# Shaping a nanobody against Helicobacter ClpB

The surface covered by this nanobody lay near the start of the target sequence, on a helix and the loop leading into it. The target was the chaperone ClpB from Helicobacter, possibly only one domain of it.

Target: MNYGLVMELQMIKVIFLEEQAKNAKRISQLDKAIRLCVSQEDAKGAKATRMEQAEYLKWDNLCNRMLMILNRKIRRLGEKDNG

Starting binder: QVQLQESGGGLVQAGGSLRLSCAGSGRISRFKAMAWFRQAPGKEREFVSSISQSGSVAVYRDSVKGRFTIARDNAANAVYLQMNSLKPEDTAVYYCAALDIKRWKTYWGQGTQVTVSS

Predicted structure:
């Protein structure tokens, strides 16, 4: 049974939205850890934690770009059906 | 392989409510996305709502936002669609779907009829 690309894109969208929510939570947790390291004058800990946070920020940016692509494709397919 | 079975459809007056259920023969908790679609006579099947694996994130078609709520209970092995403020244009066969991204496969139920009378 073939239901067209739009149906699958809408289901895939929720997967990236959940990943985005998980990343936001982790980024927030790491931000608190960085503030603690700074308050304790632990420069080594702050640097290591910022490096870890940077990887989640990269992933978050990728999720945002994927969601932008998905939203545009869903809109274009809907416009084609109307036109 | 999983089989999906919808239930809870029926005839309801406009403005009424209905709750659809979707049960799986296997563990639905493994699916990263589950969804409801609908198809009215003579129309293409259309997206209604989808829900994430944890149940914490949902997406809705614009025409049902604020009226429909999708829910997922992995412990009960079920997905639900609460439909409030029903309109005649909501009349359709409603299908449950599960996306298995590892196998590139969507599993579909057989559908349940929802009829909203004016």
């Amino acid at each position: 049974m073939n239901y067209g690309l739009v149906m699958e894109l809408q289901m895939i969208k929720v997967i990236f939205l959940e990943e985005q929510a998980k990343n936001a939570k982790r980024i927030s947790q790491l931000d608190k850890a960085i503030r603690l390291c700074v308050s304790q004058e632990d420069a080594k800990g702050a640097k290591a934690t910022r490096m870890e946070q940077a990887e989640y920020l990269k992933w978050d940016n990728l999720c945002n770009r994927m969601l932008m692509i998905l939203n545009r494709k869903i809109r274009r397919l809907g416009e084609k059906d109307n036109g | 392989q999983v089989q999906l079975q919808e239930s809870g459809g029926g005839l309801v007056q406009a403005g009424g409510s209905l709750r659809l259920s979707c049960a799986g023969s296997g563990r639905i908790s493994r699916f990263k996305a589950m969804a409801w679609f609908r198809q009215a006579p003579g129309k293409e099947r259309e997206f209604v709502s989808s829900i994430s694996q944890s149940g914490s994130v949902a997406v809705y078609r614009d025409s049902v936002k604020g009226r429909f709520t999708i829910a997922r209970d992995n412990a009960a092995n079920a997905v639900y669609l609460q439909m409030n403020s029903l309109k005649p244009e909501d009349t359709a066969v409603y299908y449950c779907a599960a996306l298995d991204i590892k196998r590139w496969k969507t599993y579909w139920g057989q559908g349940t009829q929802v009829t909203v009378s004016s």

The helix presented the nonpolar Met11, Val14, Ile15 and Leu17 alongside the polar Gln10 and acidic Glu18, while the loop supplied Met7 and Glu8. Numbering is sequential along each chain and follows no antibody scheme.

All structures and effects described here were predicted by computer, and none was measured. Each mutant was made from, and compared with, the baseline, meaning the best design up to that point. Edits always refer to the binder.

## 1. p.Ile51Val

Ile51, in CDR2, only grazed the target's Val14. The p.Ile51Val variant was predicted to keep its affinity, and the baseline stood. Valine made the same marginal contact, so the missing carbon probably mattered little.

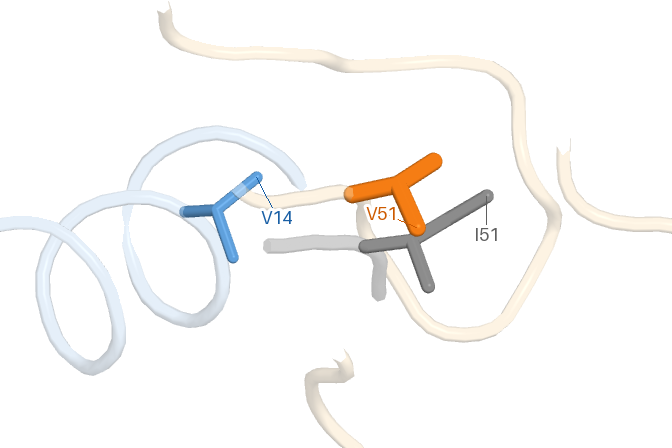
The p.Ile51Val edit beside target Val14, with the old side chain gray, the new one orange and target residues blue. Only one of the repeated predictions is pictured each time, with dashes for its possible hydrogen bonds; the text follows the consensus of the predictions, so the two can differ.

## 2. p.Leu99Met

Leu99, in CDR3, rested against the target's Met11. Under p.Leu99Met, modelled binding was essentially unaffected, and leucine stayed. Methionine kept that contact and also reached the target's Glu8 and Ile12, but touching more residues brought no evident benefit.

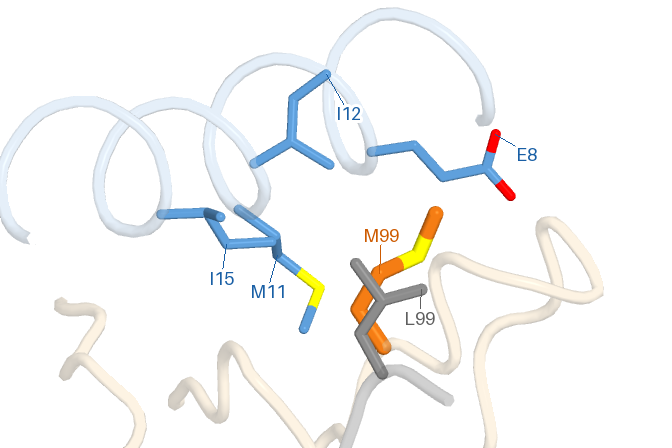
The p.Leu99Met edit with target Glu8, Met11, Ile12 and Ile15.

## 3. p.Ala33Phe/p.Ala97Val

Ala33 in CDR1 lay against the target's Met11 and Ile15, and Ala97 in CDR3 against Met11. The model suggested that this pair left affinity far lower than before, and it was dropped. No reliable pose emerged. Larger side chains may have crowded Met11, though neither edit was tried alone.

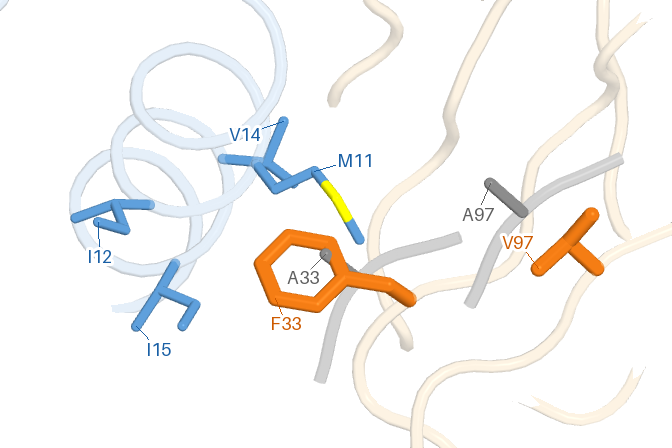
The p.Ala33Phe/p.Ala97Val edits with target Met11, Ile12, Val14 and Ile15.

## 4. p.Ser52Phe

Ser52, in CDR2, touched and hydrogen-bonded to the target's Glu18. The p.Ser52Phe variant lost predicted affinity and was set aside. The ring met the target's Val14, Ile15 and Glu18, and binder Thr106 gained a hydrogen bond to target Glu8. However, both position 52 and the neighboring Ser54 lost their bonds to Glu18, which probably outweighed those gains.

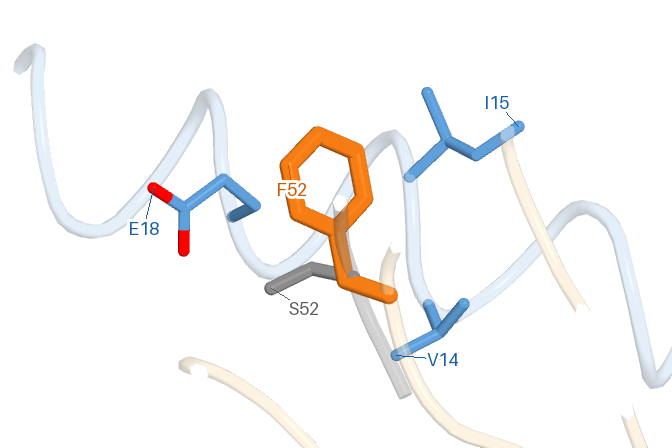
The p.Ser52Phe edit with target Val14, Ile15 and Glu18.

## 5. p.Ser56Gly/p.Lys102Pro

Ser56 in CDR2 also hydrogen-bonded to the target's Glu18, whereas Lys102 in CDR3 had no lasting contact. Under these edits, computed binding was about the same, and neither was kept. Gly56 hardly reached Glu18, and Pro102 found no steady partner. The Ser56 bond therefore appeared dispensable.

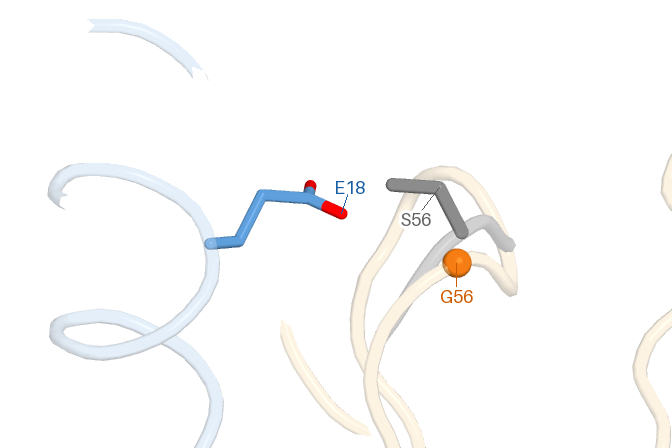
The p.Ser56Gly edit beside target Glu18.

## 6. p.Ser50Tyr

Ser50, in CDR2, hydrogen-bonded to the backbone of the target's Gln10 and touched Val14. The model put affinity far lower after p.Ser50Tyr, so serine remained. The binder could not be placed with confidence, plausibly because an aromatic ring did not fit so close to the helix.

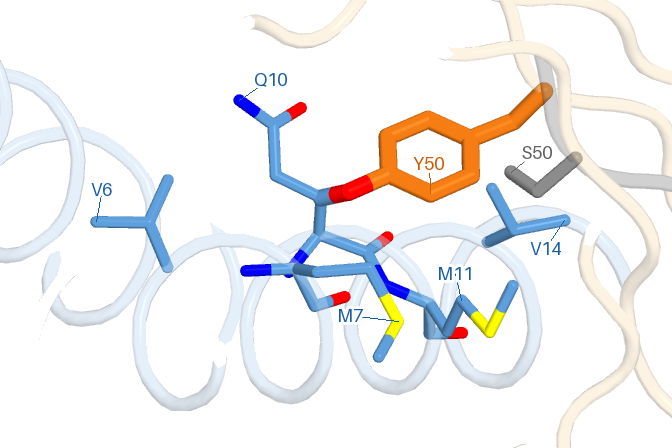
The p.Ser50Tyr edit with target Met7, Gln10, Met11 and Val14.

## 7. p.Ser50Asn/p.Val59Ala

This mutant replaced Ser50, with its bond to the target's Gln10, and shortened Val59, which also touched the target's Val14 from CDR2. The variant lost much of its predicted affinity and was discarded. Its pose was uncertain. Asparagine may have fitted poorly, alanine may have left Val14 uncovered, or both.

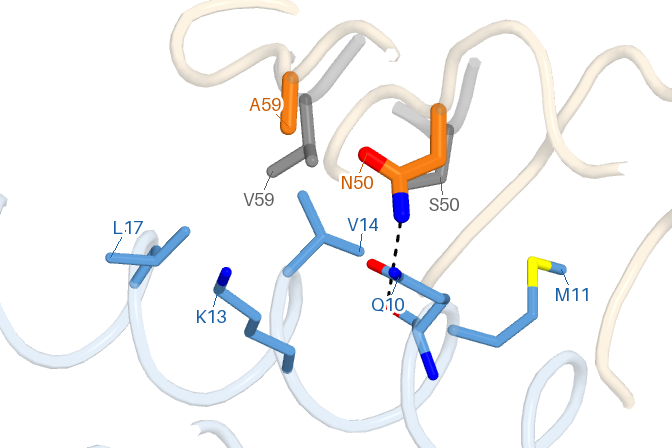
The p.Ser50Asn/p.Val59Ala edits with target Gln10, Met11, Val14 and Leu17.

## 8. p.Gln53Glu

Gln53, in CDR2, just brushed the target's Glu18. Under p.Gln53Glu, predicted binding hardly moved, and glutamine was retained. The new carboxylate sat near the like charge of Glu18, and the contacts did not explain why this was tolerated.

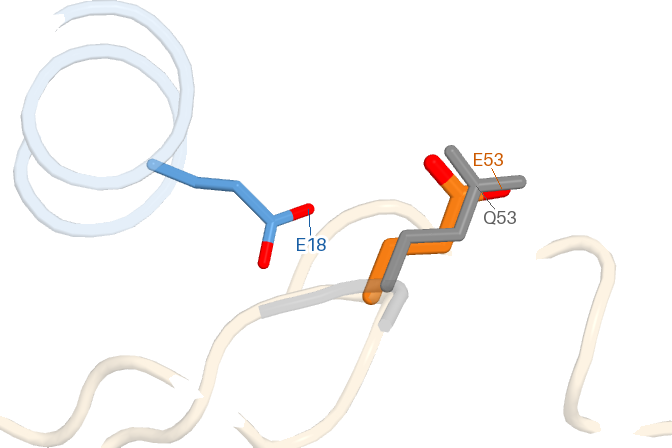
The p.Gln53Glu edit beside target Glu18.

## 9. p.Ile51Val/p.Ser52Lys

Ile51 skimmed the target's Val14, while Ser52 hydrogen-bonded to Glu18. The model suggested that the pair left affinity far lower, and the baseline held. No dependable pose was found. Since p.Ile51Val had been neutral alone, lysine was the likely cause. Its charge complemented Glu18, but like phenylalanine it was probably too large for this site.

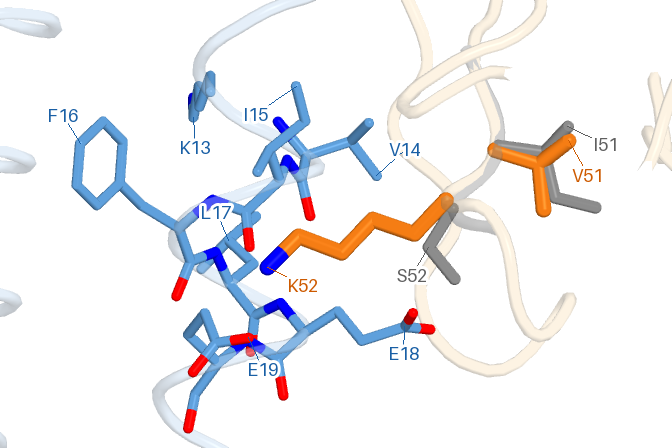
The p.Ile51Val/p.Ser52Lys variant laid onto the earlier design's pose, with target Val14, Ile15 and Glu18.

## 10. p.Val57Ile/p.Val59Leu

In CDR2, Val57 lay against the target's Val14, Leu17 and Glu18, and Val59 against Val14 only. The variant gained predicted affinity and became the baseline. Ile57 kept the same partners, Leu59 extended to the target's Lys13 and Leu17, and binder Thr106 gained a hydrogen bond to target Glu8. Slightly larger aliphatic groups probably covered the helix more fully, although the credit could not be divided between them.

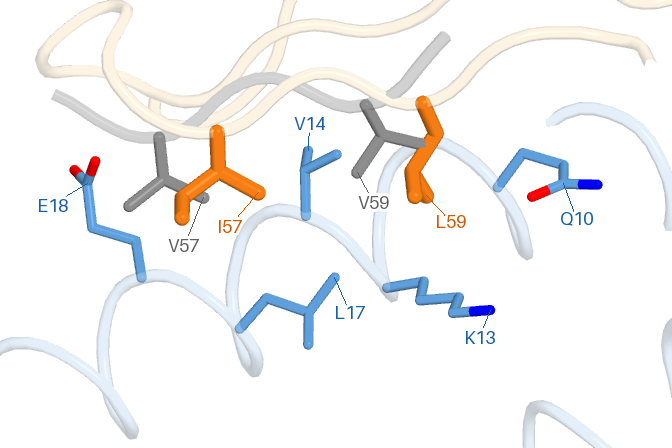
The p.Val57Ile/p.Val59Leu edits with target Lys13, Val14, Leu17 and Glu18.

## 11. p.Ser54Arg/p.Ile57Tyr

Ser54 in CDR2 bonded to the target's Glu18 through backbone and side chain, and Ile57 covered Val14, Leu17 and Glu18. Under these edits, modelled binding was much worse, and both were rejected. Arg54 kept only the backbone bond and approached the target's positive Lys22. Tyr57 left Val14 for Ala21. Binder Trp104 gained contact with target Ile12, but Phe37 lost Met11 and Ser56 its bond to Glu18. Repulsion and disturbed packing may both have contributed.

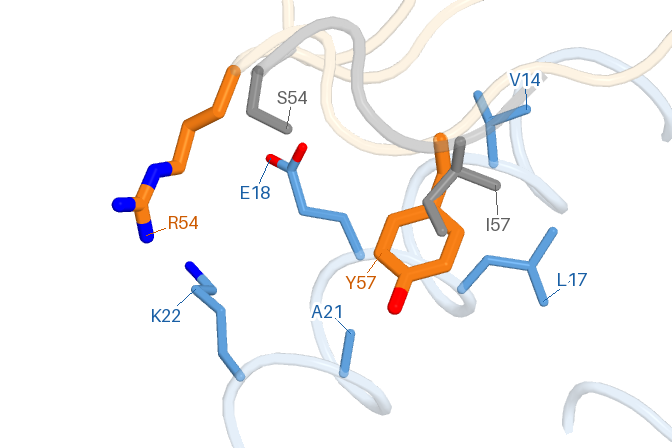
The p.Ser54Arg/p.Ile57Tyr edits with target Val14, Leu17, Glu18, Ala21 and Lys22.

## 12. p.Lys32Arg/p.Leu99Arg

Lys32 in CDR1 leaned on the target's Ile15, and Leu99 on Met11. The model left affinity lower than before, so the pair was not adopted. Both arginines kept those contacts and formed salt bridges, Arg32 with target Glu19 and Arg99 with Glu8, yet binder Ser50 lost its bond to Gln10. Exposed salt bridges often add little, and charge beside Met11 may have been costly.

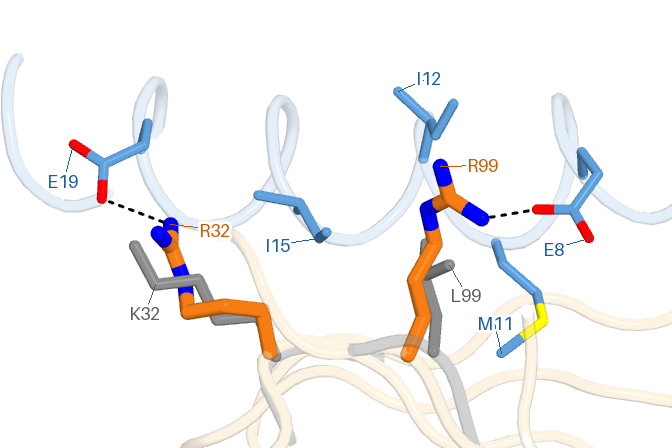
The p.Lys32Arg/p.Leu99Arg edits with target Glu8, Met11, Ile15 and Glu19.

## 13. p.Ala35Pro

Ala35, in CDR1, touched the target's Met11. The p.Ala35Pro variant suffered a large loss of predicted affinity, and alanine stayed. No convincing pose remained. Proline lacks a backbone NH and may have distorted the strand supporting this contact.

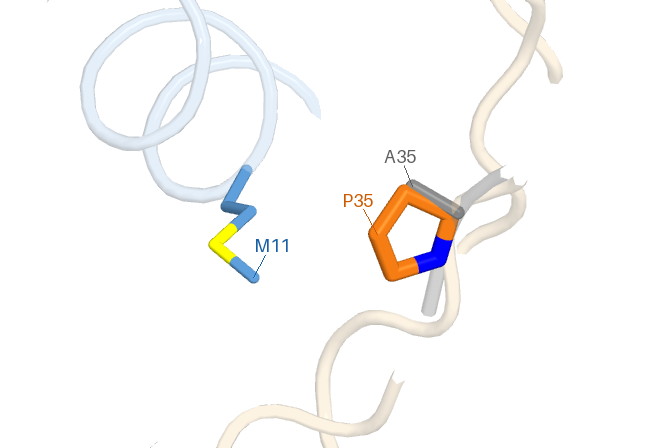
The p.Ala35Pro edit beside target Met11.

## 14. p.Ser50Thr

In this baseline, Ser50 hydrogen-bonded to the backbone of the target's Gln10. Under p.Ser50Thr, computed binding was better, and the mutant became the baseline. Threonine nestled against the target's Gln10, Met11 and Val14, although that bond was no longer seen and binder Glu44 lost contact with target Tyr3. One added methyl group probably filled a space too tight for larger residues.

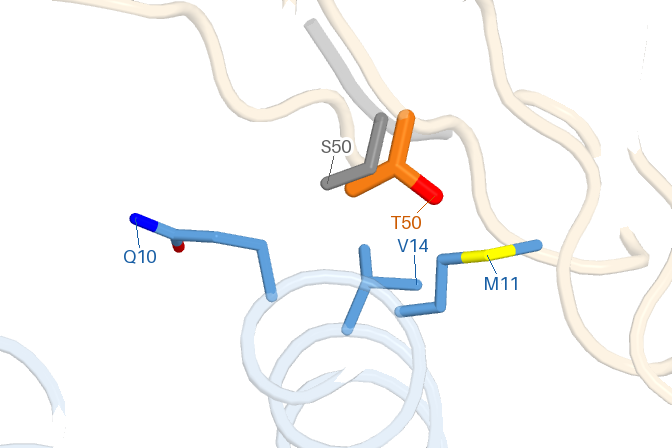
The p.Ser50Thr edit with target Gln10, Met11 and Val14.

## 15. p.Ile57Val/p.Leu59Lys

Ile57 covered the target's Val14, Leu17 and Glu18, and Leu59 covered Lys13, Val14 and Leu17. The model suggested that these edits left affinity far lower, and neither was kept. Val57 retained its partners, but Lys59 touched only Val14. Binder Gln53 also lost a backbone bond to target Glu18, and Trp104 its contact with Leu5. Lysine, a poor match for nonpolar Leu17 and positive Lys13, was the likelier cause, though it was not tested alone.

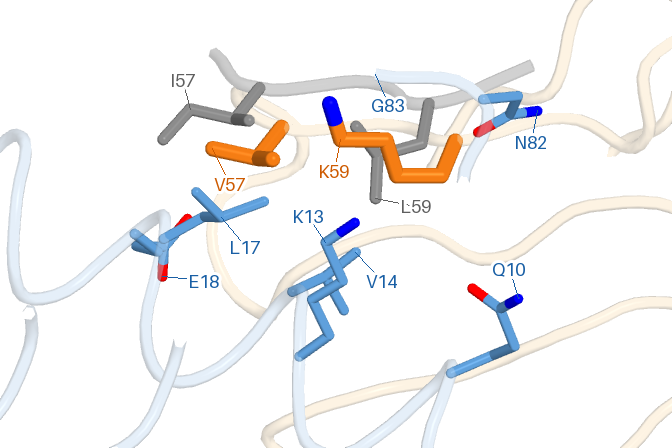
The p.Ile57Val/p.Leu59Lys edits with target Lys13, Val14, Leu17 and Glu18.

## 16. p.Ser56Tyr

Ser56 still hydrogen-bonded to the target's Glu18. The p.Ser56Tyr variant roughly kept its predicted affinity, leaving the baseline unchanged. Tyrosine made no persistent contact. As with glycine earlier, the other bonds to Glu18 apparently sufficed.

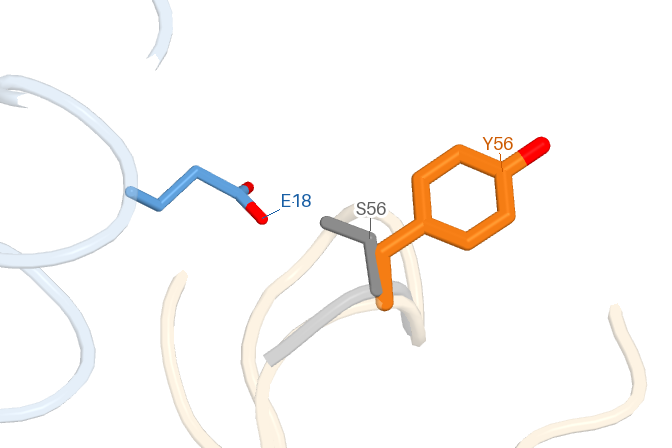
The p.Ser56Tyr edit beside target Glu18.

## 17. p.Thr106Asp

Thr106, in CDR3, touched and hydrogen-bonded to the target's Glu8. Under p.Thr106Asp, predicted binding was worse, so threonine stayed. Aspartate held no stable contact, probably because it could not donate a hydrogen bond and was repelled by Glu8.

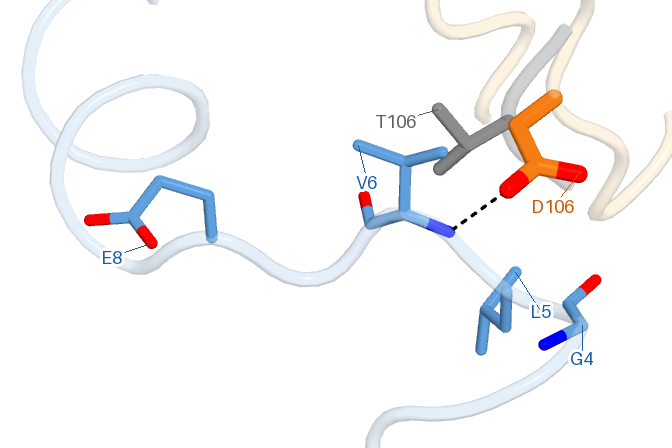
The p.Thr106Asp edit with target Leu5, Val6 and Glu8.

## 18. p.Leu99Thr/p.Thr106Ser

Leu99 now touched the target's Leu5 as well as Met11, while Thr106 engaged Glu8. The model placed affinity far below that of the baseline, which stood. Thr99 reached only Met11, and Ser106 lost Glu8 and merely grazed Met7. Together, the smaller side chains probably loosened the hold on the target's loop.

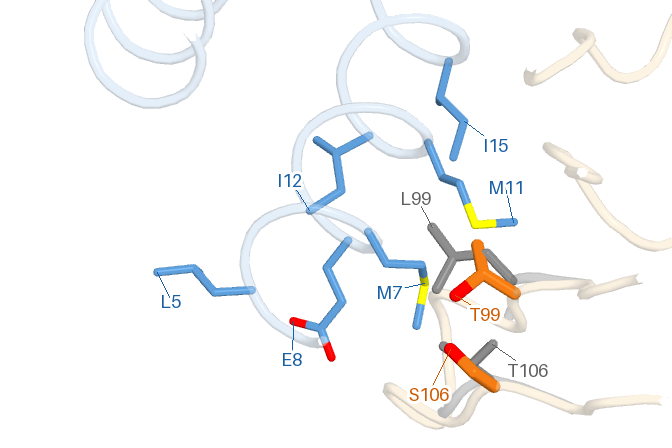
The p.Leu99Thr/p.Thr106Ser edits with target Leu5, Met7, Glu8 and Met11.

## 19. p.Thr50Met

Thr50 sat against the target's Gln10, Met11 and Val14. The p.Thr50Met variant lost a great deal of predicted affinity and was dropped. No trustworthy pose was obtained. Methionine suited the nonpolar neighbors but, like tyrosine, was probably too large.

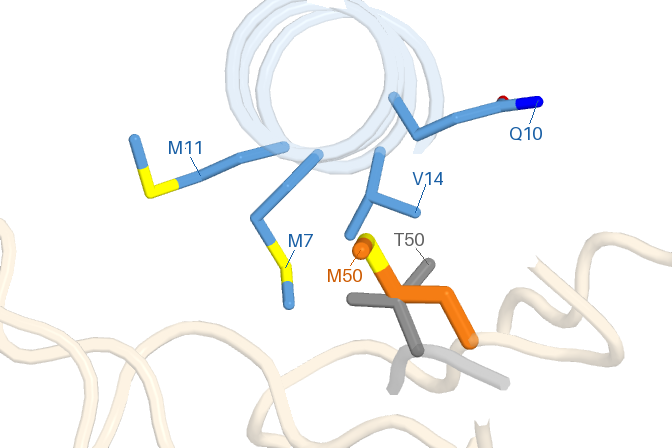
The p.Thr50Met edit with target Met7, Gln10, Met11 and Val14.

## What the target asked of a binder

The best design was mutant 14, carrying p.Ser50Thr/p.Val57Ile/p.Val59Leu. Its interface was confidently modelled, and its predicted binding was far better than at the start.

Final binder: QVQLQESGGGLVQAGGSLRLSCAGSGRISRFKAMAWFRQAPGKEREFVSTISQSGSIALYRDSVKGRFTIARDNAANAVYLQMNSLKPEDTAVYYCAALDIKRWKTYWGQGTQVTVSS

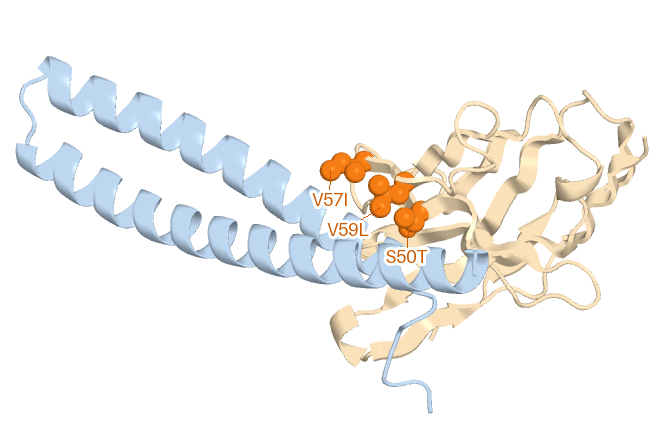
The final complex, with the target pale blue, the binder pale orange and side chains differing from the start as orange spheres.

The predictions favored a close nonpolar fit around the target's Met11 and Val14. That meant alanine at binder positions 33 and 35, compact threonine at 50, and isoleucine and leucine at 57 and 59, reaching Leu17. Position 99 accepted leucine or methionine. The framework residues Phe37, Phe47 and Trp108, never varied, covered the target's Met7, Gln10 and Met11.

For the target's acids, the predictions favored small hydroxyl donors: binder Ser52 and Ser54 at Glu18, and Thr106 at Glu8. Positions 51, 53 and 56 tolerated the changes tried.

They disfavored bulk at binder positions 50 and 52, proline at 35 and an acid at 106. With less certainty, because the edits came in pairs, they also argued against enlarging 33 and 97, shrinking 99 and 106, and placing positive charge at 54, 59 or 99.